The target is a CBS domain-containing protein from Bacillota, possibly one domain of a longer chain.

Target sequence: MPPVRKVLDLTLPLEACPAVRAEDTLQEAVAVLRAGTGRGQTALLVVDEAGQPVGILTLELVLHAFEPDFVETSTWKLPVFWSTFFDDKCREQVRRKVRDVMQPLETVAALEARDPLPKALHAMASSGLPLLPVVRDGRVIGVLRINELIEAIGKAIG

The starting binder is a nanobody, with residues numbered sequentially along the chain shown: QVQLAETGGGLVQPGGARTLSCAASESVSSFFITGWYRQAPGKPRELVAEIFRLGLTFYGDSLKGRFTISRDNAANTVNLQMNNLAPEDTALYYCNAKDFRDGDEYDYWGQGTQVTVSS

Predicted structure:
Amino acid sequence: MPPVRKVLDLTLPLEACPAVRAEDTLQEAVAVLRAGTGRGQTALLVVDEAGQPVGILTLELVLHAFEPDFVETSTWKLPVFWSTFFDDKCREQVRRKVRDVMQPLETVAALEARDPLPKALHAMASSGLPLLPVVRDGRVIGVLRINELIEAIGKAIG
Amino acid sequence: QVQLAETGGGLVQPGGARTLSCAASESVSSFFITGWYRQAPGKPRELVAEIFRLGLTFYGDSLKGRFTISRDNAANTVNLQMNNLAPEDTALYYCNAKDFRDGDEYDYWGQGTQVTVSS
Repeated sequence: MPPVRKVLDLTLPLEACPAVRAEDTLQEAVAVLRAGTGRGQTALLVVDEAGQPVGILTLELVLHAFEPDFVETSTWKLPVFWSTFFDDKCREQVRRKVRDVMQPLETVAALEARDPLPKALHAMASSGLPLLPVVRDGRVIGVLRINELIEAIGKAIG
Repeated sequence: QVQLAETGGGLVQPGGARTLSCAASESVSSFFITGWYRQAPGKPRELVAEIFRLGLTFYGDSLKGRFTISRDNAANTVNLQMNNLAPEDTALYYCNAKDFRDGDEYDYWGQGTQVTVSS
């Protein structure tokens, strides 16, 4: 039986994960995301005040929070107001708490540290999330990011 | 009113090492971001290193892994360990702290400390 890599082999430990607190603002979360742009960071782990993982904040979730309201509720044809509405929307949204925008961890399928990588591939593709929590003995020990999976696939196909 | 004070600058020989220290009038752990920037004559100010409240660190691209930022909560300082210094590291080094409240960014700067690497 050829050896199969395990989720643990590609797991980023919690202390190395880009993170914010659930009570941080979107402005603070954006600052962390911007600092990591050159390193391919597209999501943050969200932790509570005790440092325990409670959610995931993706770039997609952040961008959705800044979407103009009238695009969602109207027939869409007021281009003269776009710059003004975007500025007003940004000022409103930067004060929102991360907990109100994040995807809560209880809604995310976790990976087990001993899971084979094909299971992680399936879970990542099915969820559409750029990272998933990795658990061992009922505790989150880290995350598996899409970046590490893509690198492993690249090495396997040569 | 937040005040930041840098120490540790001075003249150093090439290949040498130096630690810069930034003391703050408030707890350094209360800022969302603290860090170090530098400005050489005729150049724009550039990021050297920053550390986020939860410990995540980032470094400027040109540093080749020679610098390390750390936060010492007991001493209430943010420190920059600089190793293998070269003449291109000669600059005025600034401590910076950032905080966010009610959608506004608050940006605090020290006066700077000069590091000069002899040629």

The complexes were computer models and the binding outcomes were predictions made from them; nothing here was measured.

## Candidate 1: L56G

Leu56 sat in CDR2 of the binder, with its side chain against the target's Pro18. The replacement with glycine removed that side chain entirely. Scored the L56G variant; predicted detrimental. The template stayed as it was. The model of the new complex was too uncertain to say what surrounded Gly56. The likely reason is simple: glycine has no side chain with which to cover a nonpolar residue such as Pro18.

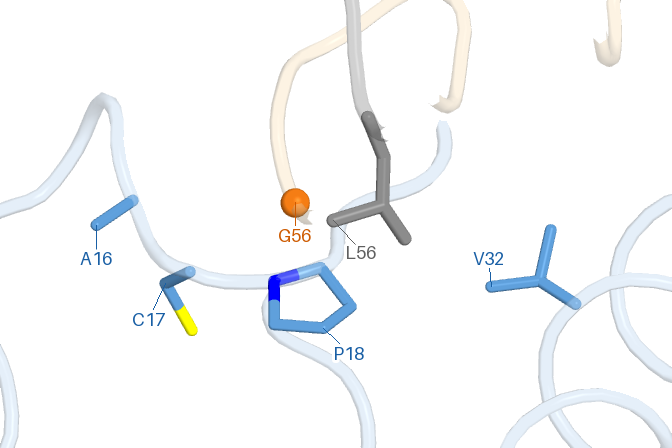
L56G, with the old side chain in gray, the new one in orange and the target's Ala16, Cys17, Pro18 and Val32 in blue. Each close-up shows one of several predicted models, with close polar atoms joined by dashes; the text goes by what most predictions agree on, which may be fewer bonds.

## Candidate 2: Y59R and D102Y

Two replacements were made together. Tyr59, in CDR2, made only marginal contact with the target's Arg39. Asp102, in CDR3, made a hydrogen bond through its backbone to the target's Arg95. Bottom line on Y59R with D102Y: poorer predicted binding, so neither was carried forward. No dependable contacts could be read for either new residue. One plausible factor was charge, since Y59R put a positive side chain near the positive Arg39 and D102Y removed a negative one near Arg95. The pair could not show which change mattered more.

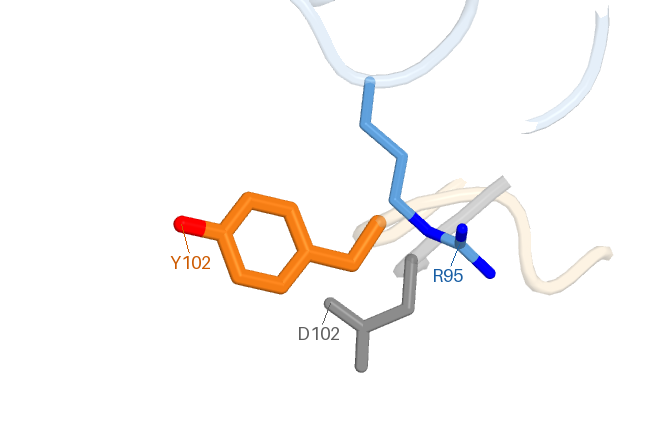
D102Y, shown with the target's Arg95.

## Candidate 3: F32H

Phe32, in CDR1, lay against the target's Glu28 and Val32, sharing a residue number with the second of these. The replacement with histidine kept a ring but made it smaller and more polar. With F32H alone, the binder was expected to bind less tightly, and the template kept Phe32. The position of His32 against the target remained unresolved. A more polar ring was probably a poorer partner for the nonpolar Val32.

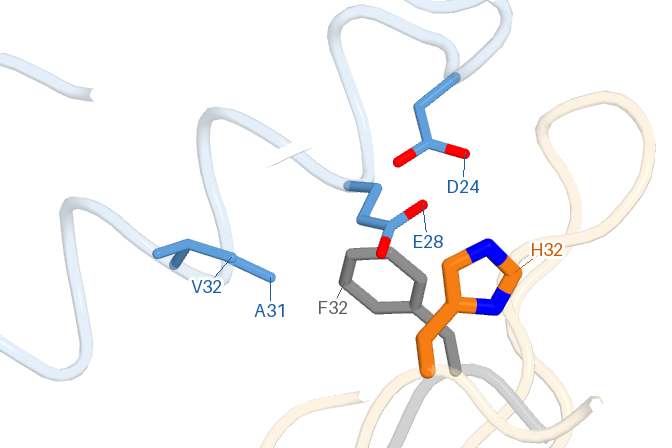
F32H, shown with the target's Asp24, Glu28, Ala31 and Val32.

## Candidate 4: F32I and D99G

Here Phe32, still resting on the target's Glu28 and Val32, became isoleucine. At the same time Asp99, a CDR3 residue whose negative charge lay close to the negative Glu28, became glycine. F32I with D99G was predicted to weaken binding to the target, and the template was unchanged. The modelled interface was not settled enough to give contacts for Ile32 or Gly99. Removing Asp99 should have eased a repulsion, so the loss of the aromatic ring at position 32 was a reasonable suspect, though the pair did not prove it.

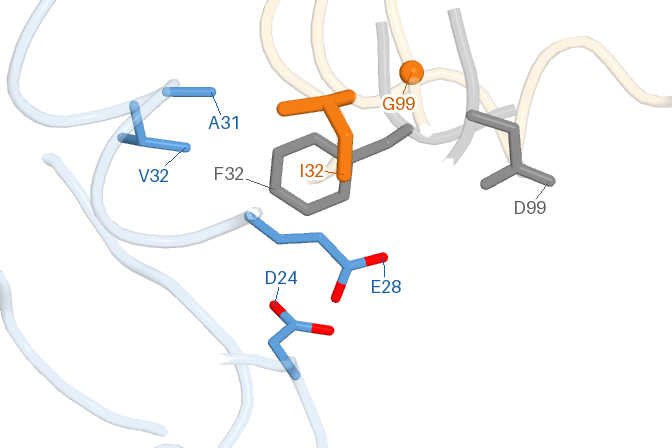
F32I and D99G, shown with the target's Asp24, Glu28, Ala31 and Val32.

## Candidate 5: F32I and E50Y

The same isoleucine replacement at Phe32 was paired with a different partner. Glu50, in CDR2, only grazed the target's Ala35, and E50Y exchanged its charge for a large aromatic ring. Scored the F32I and E50Y variant; predicted detrimental, and the template stood. Neither new residue could be placed reliably. Isoleucine is nonpolar but lacks the flat ring of phenylalanine, which may have cost contact with Glu28 and Val32. Tyr50 could also have contributed, perhaps through its bulk.

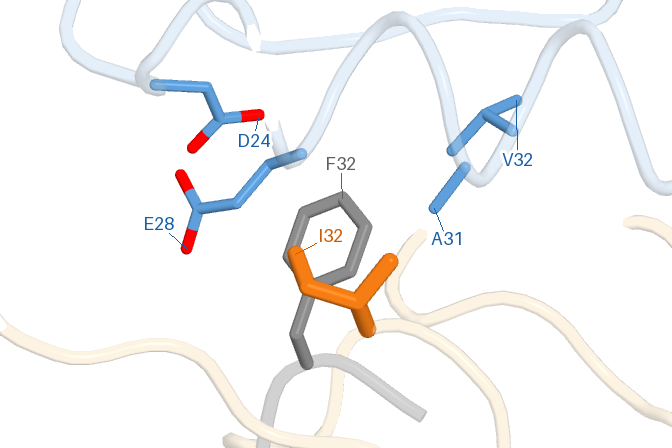
F32I, shown with the target's Asp24, Glu28, Ala31 and Val32.

## Candidate 6: F32H and F58Y

F32H returned, now with a replacement at Phe58. That CDR2 residue lay over the target's Ala35, Gly36 and Arg39, and F58Y kept its ring while adding a hydroxyl group. The bottom line for F32H with F58Y was poorer predicted binding, and both replacements were dropped. The model left the new contacts undefined. F32H had already done worse by itself, so it could account for this result; the effect of F58Y stayed hidden.

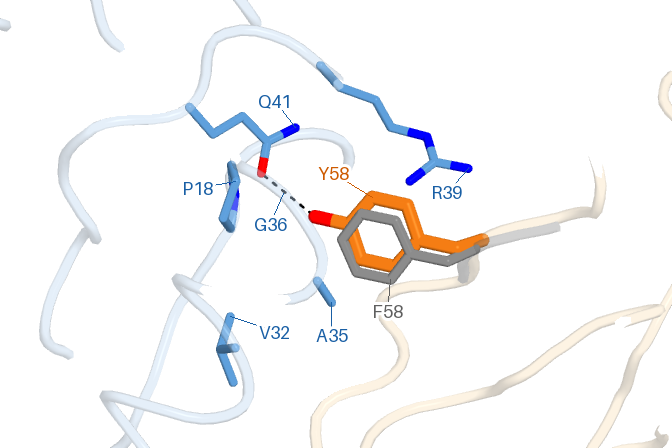
F58Y, shown with the target's Pro18, Val32, Ala35, Gly36, Arg39 and Gln41.

## Candidate 7: F52L and G103A

Phe52, in CDR2, covered the target's Ala31, Val32 and Ala35. Gly103, in CDR3, made a backbone hydrogen bond to the target's Gln27. The replacements were leucine and alanine. With F52L and G103A, the binder was expected to bind less tightly, so the template kept both original residues. Contacts for Leu52 and Ala103 could not be assigned. Leucine offers less surface than phenylalanine, which may have thinned the nonpolar contact, but the alanine was not tested separately.

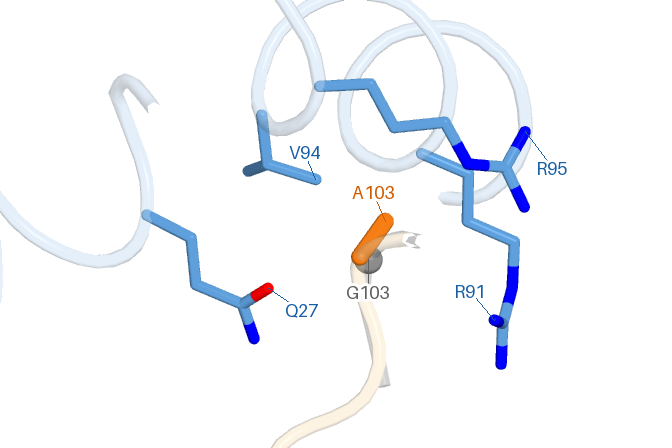
G103A, shown with the target's Gln27, Arg91, Val94 and Arg95.

## Candidate 8: L54E and F100N

Leu54, in CDR2, lay along the target's Ala19, Val20 and Arg21. Phe100, in CDR3, covered Gln27, Glu28 and Ala31. Both nonpolar side chains were exchanged for polar ones, glutamate and asparagine. L54E with F100N was predicted to weaken binding to the target, and the template was retained. No trustworthy arrangement emerged for either residue. The likely problem was lost nonpolar contact; a possible attraction between Glu54 and the target's Arg21 evidently did not rescue the pair.

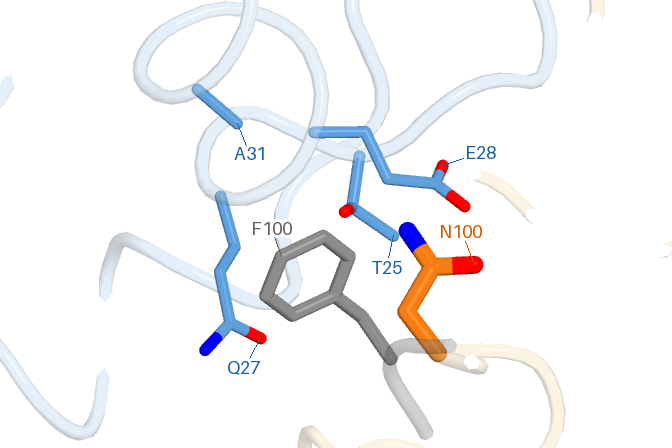
F100N, laid onto the template's pose with the target's Thr25, Gln27, Glu28 and Ala31.

## Candidate 9: D102E and G103S

These neighbors in CDR3 both used their backbones: Asp102 hydrogen-bonded to the target's Arg95, and Gly103 to Gln27. D102E kept the negative charge on a longer side chain, while G103S added a small polar one. Scored the D102E and G103S variant; predicted detrimental. The template did not change. Whether either backbone bond survived could not be determined. The added bulk may have disturbed a closely fitted stretch of loop, but the two contributions could not be separated.

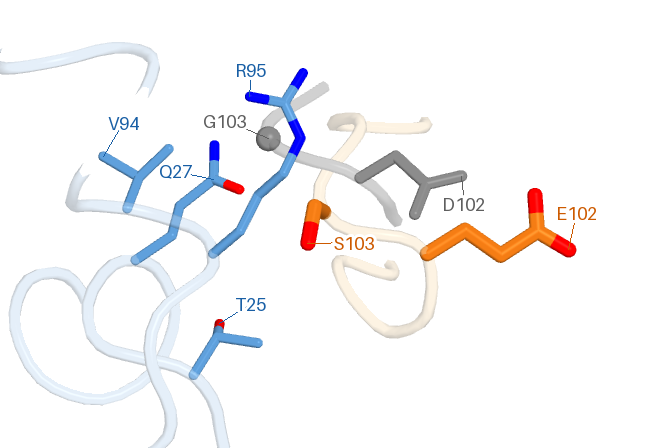
G103S and D102E, laid onto the template's pose with the target's Thr25, Gln27, Val94 and Arg95.

## Candidate 10: L56E and E105R

Leu56, the residue against the target's Pro18, became glutamate. Glu105, at the end of CDR3 and only marginally in contact with Gln27, became arginine. For L56E with E105R, the bottom line was poorer predicted binding, and the template carried on without them. The new side chains had no well-defined partners in the model. A charged glutamate was probably a poor substitute for leucine beside a nonpolar proline, although the charge reversal at position 105 may have played a part.

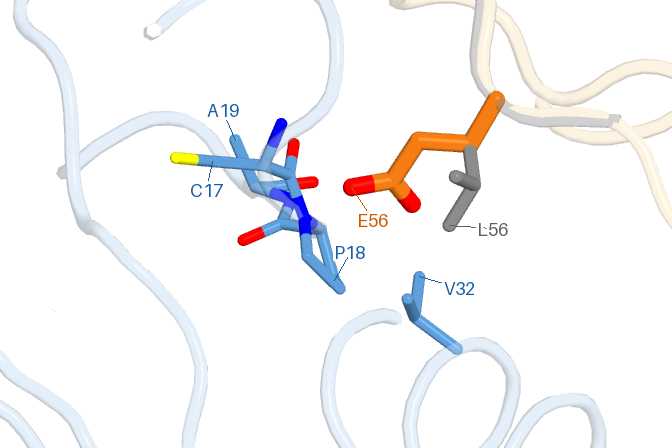
L56E, laid onto the template's pose with the target's Cys17, Pro18, Ala19 and Val32.

## Candidate 11: F32Y and L54K

F32Y was the mildest replacement yet at position 32, adding a hydroxyl to the ring that faced the target's Glu28 and Val32. L54K put a positive charge where leucine had lain along Ala19, Val20 and Arg21. With F32Y and L54K, the binder was expected to bind less tightly; the template kept Phe32 and Leu54. The modelled contacts were again unclear. Lys54 would have brought a positive charge toward the positive Arg21, a likely cost, but F32Y could not be cleared of blame.

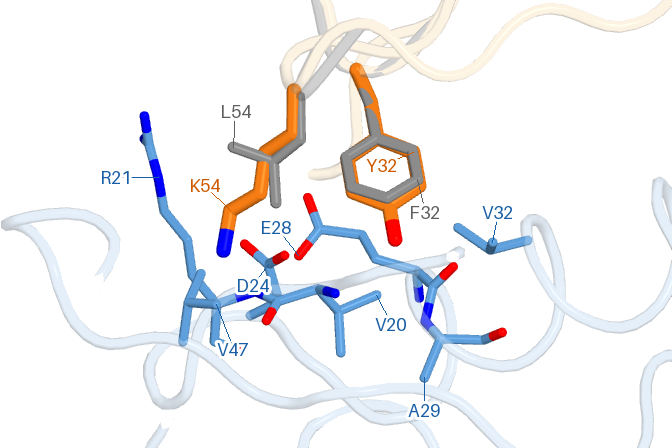
F32Y and L54K, laid onto the template's pose with the target's Val20, Arg21, Asp24, Glu28, Ala29, Val32 and Val47.

## Candidate 12: F52L and L54P

F52L came back, this time beside L54P. Phe52 covered the target's Ala31, Val32 and Ala35, while Leu54 covered Ala19, Val20 and Arg21. F52L with L54P was predicted to weaken binding to the target, so the template remained in place. No firm contacts could be listed for Leu52 or Pro54. Both replacements stayed nonpolar, so polarity was not the issue. Smaller side chains, and the rigidity of proline, may have spoiled the fit.

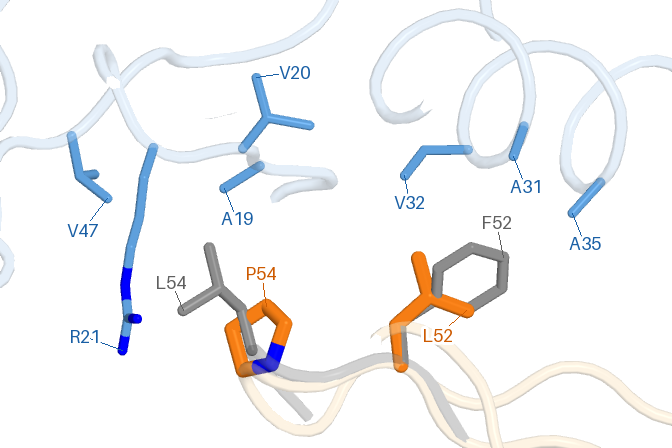
L54P and F52L, laid onto the template's pose with the target's Ala19, Val20, Arg21, Ala31, Val32, Ala35 and Val47.

## Candidate 13: D102Y

D102Y was now tried without a partner. Asp102 still made its backbone hydrogen bond to the target's Arg95. Scored the D102Y variant; predicted detrimental, and Asp102 stayed in the template. The surroundings of Tyr102 could not be read with confidence. This isolated the replacement as harmful in the predictions, probably because a bulky neutral ring took the place of a small negative side chain near a positive arginine.

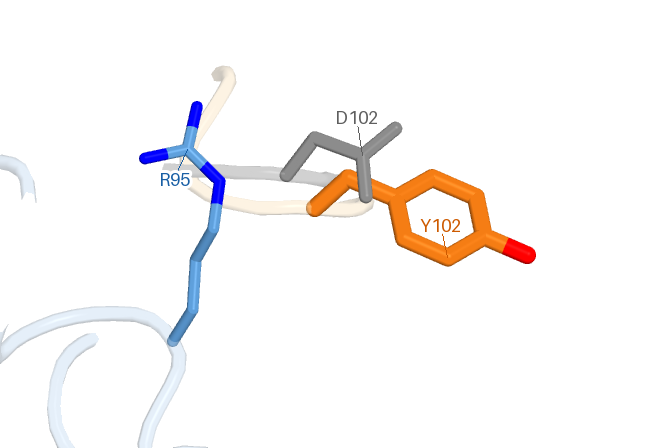
D102Y, shown with the target's Arg95.

## Candidate 14: Y59D and D99N

Tyr59 made slight contact with the target's Arg39, and Asp99 held its negative charge close to Glu28. The replacements put aspartate at 59 and neutral asparagine at 99. Bottom line on Y59D with D99N: improved predicted binding. Both were carried forward in a new template. Asp59 formed a salt bridge with Arg39 and also a backbone hydrogen bond to it, while Asn99 had no lasting contact with the target. Better charge matching at both places was the likely reason, but the gain could not be divided between them.

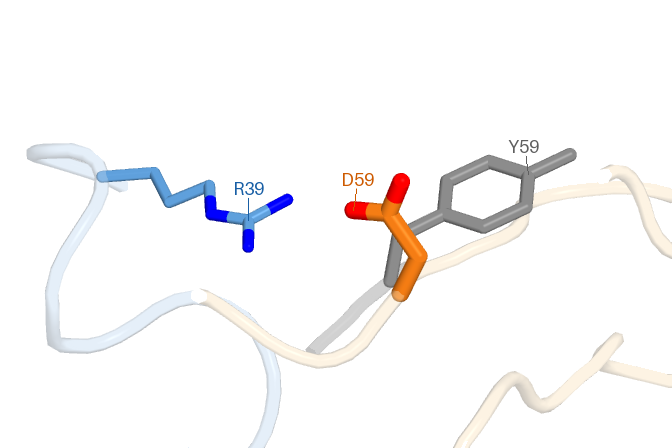
Y59D, shown with the target's Arg39.

## Candidate 15: F58Y

F58Y was tested alone on the new template. Phe58 lay over the target's Ala35, Gly36 and Arg39. With F58Y, the binder was expected to bind more tightly, and Tyr58 joined the template. Tyr58 covered the same three residues. Elsewhere, Asp102 exchanged its backbone hydrogen bond with Arg95 for side-chain packing against it, and Asp104 gained a backbone hydrogen bond to Gln27. The contacts of Tyr58 itself did not explain the gain; the shifts in CDR3 may have contributed.

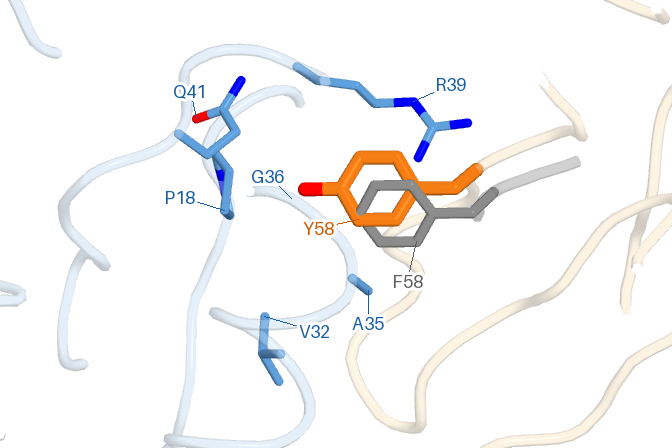
F58Y, shown with the target's Pro18, Val32, Ala35, Gly36, Arg39 and Gln41.

## Candidate 16: F52I and D102Q

In this template Phe52 covered the target's Val32 and Ala35, and Asp102 both packed against Arg95 and formed a salt bridge with it. F52I removed the aromatic ring, and D102Q removed the negative charge. F52I with D102Q was predicted to weaken binding to the target by a large margin, and the template was left alone. The model did not resolve where the new side chains went. Neutral glutamine cannot form a salt bridge, a likely part of the loss, with the smaller Ile52 perhaps adding to it.

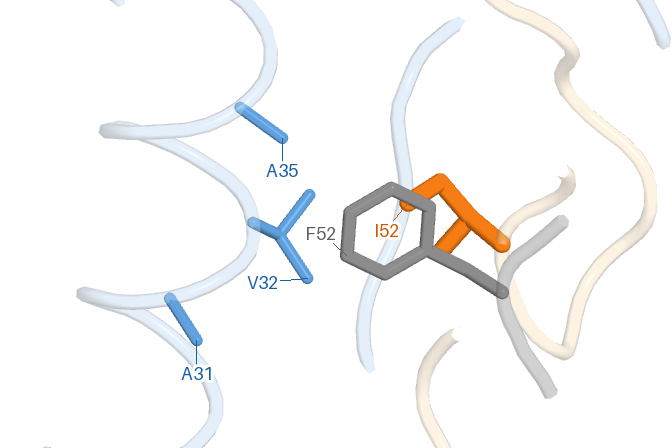
F52I, shown with the target's Ala31, Val32 and Ala35.

## Candidate 17: L56F and R101L

Leu56 still lay against the target's Pro18, and Arg101, in CDR3, only skirted Gln27. L56F brought in a larger aromatic side chain, and R101L replaced a charge with a nonpolar group. Scored the L56F and R101L variant; predicted beneficial. Both replacements entered the template. Phe56 reached Ala16, Cys17, Pro18, Ala19 and Val32, while Leu101 remained at the edge of Gln27. Tyr58 also gained contact with Pro18, though the binder's Asp61 lost a salt bridge with Arg39. The broader nonpolar contact of Phe56 probably helped, but R101L was never separated from it.

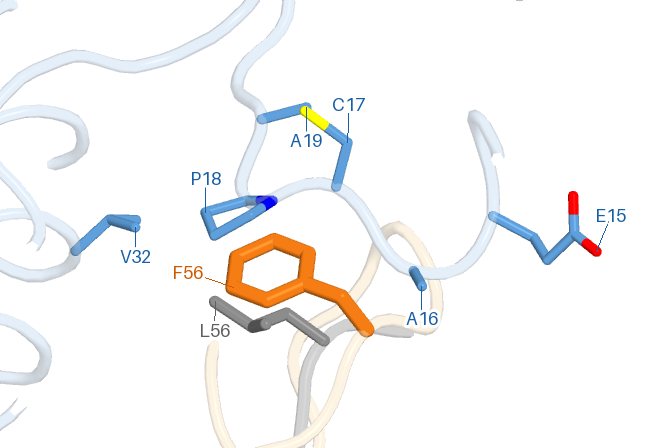
L56F, shown with the target's Glu15, Ala16, Cys17, Pro18, Ala19 and Val32.

## Candidate 18: Y58F and K98I

Tyr58 now covered the target's Pro18, Ala35, Gly36 and Arg39 and hydrogen-bonded to Gln41. Y58F removed its hydroxyl, while K98I changed a CDR3 residue with no lasting target contact. The bottom line for Y58F with K98I was predicted binding essentially unaffected, so the template kept Tyr58 and Lys98. Phe58 held the same packing but lost the bond to Gln41. Asp102 regained a backbone hydrogen bond to Arg95, and Asp104 lost its own to Gln27. These gains and losses may have roughly balanced.

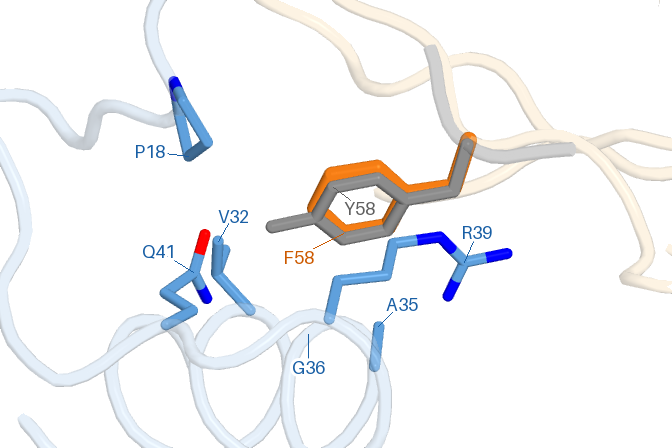
Y58F, shown with the target's Pro18, Val32, Ala35, Gly36, Arg39 and Gln41.

## The final design and what this target wants

The best design was the template left by L56F and R101L, which also carried Y59D, D99N and F58Y. It was predicted to bind far better than the starting nanobody.

Final binder sequence: QVQLAETGGGLVQPGGARTLSCAASESVSSFFITGWYRQAPGKPRELVAEIFRLGFTYDGDSLKGRFTISRDNAANTVNLQMNNLAPEDTALYYCNAKNFLDGDEYDYWGQGTQVTVSS

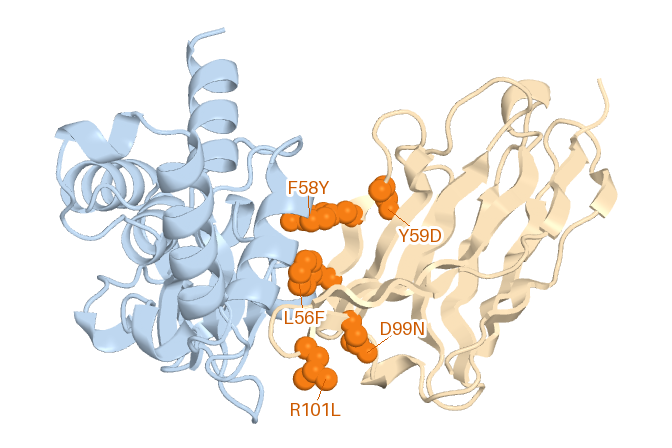
The whole final complex, with the target in pale blue, the binder in pale orange and the side chains that differ from the start as orange spheres.

The predictions favor a broad nonpolar surface on the binder, framed by well-placed charges. At position 56, a large aromatic side chain looks best for the target's patch around Pro18: glycine did worse alone and glutamate did worse in a pair, while phenylalanine came with a gain shared with R101L. Phe32 is best kept, since histidine failed alone and isoleucine and tyrosine failed in pairs. Phe52, Leu54 and Phe100 also deserve caution. Every change to them came in a losing pair, so their individual importance is likely but unproven.

Position 58 wants an aromatic ring. Tyrosine improved on phenylalanine in one template, yet the reverse change, made with K98I, cost nothing noticeable later.

Charge should answer charge. The target's Arg39 and Arg95 favor negative partners, such as Asp59 and Asp102. Tyrosine at 102 did worse alone, and even glutamate there did worse when paired with G103S, so charge may not be sufficient without the right size. Arg53, never varied, paired with the target's Asp24 and Glu28 in the final model. Near Glu28, a neutral residue at 99 seems preferable to a negative one, although its benefit was never isolated. Gly103, with its backbone bond to Gln27, is also safer left alone, as both replacements there failed in company.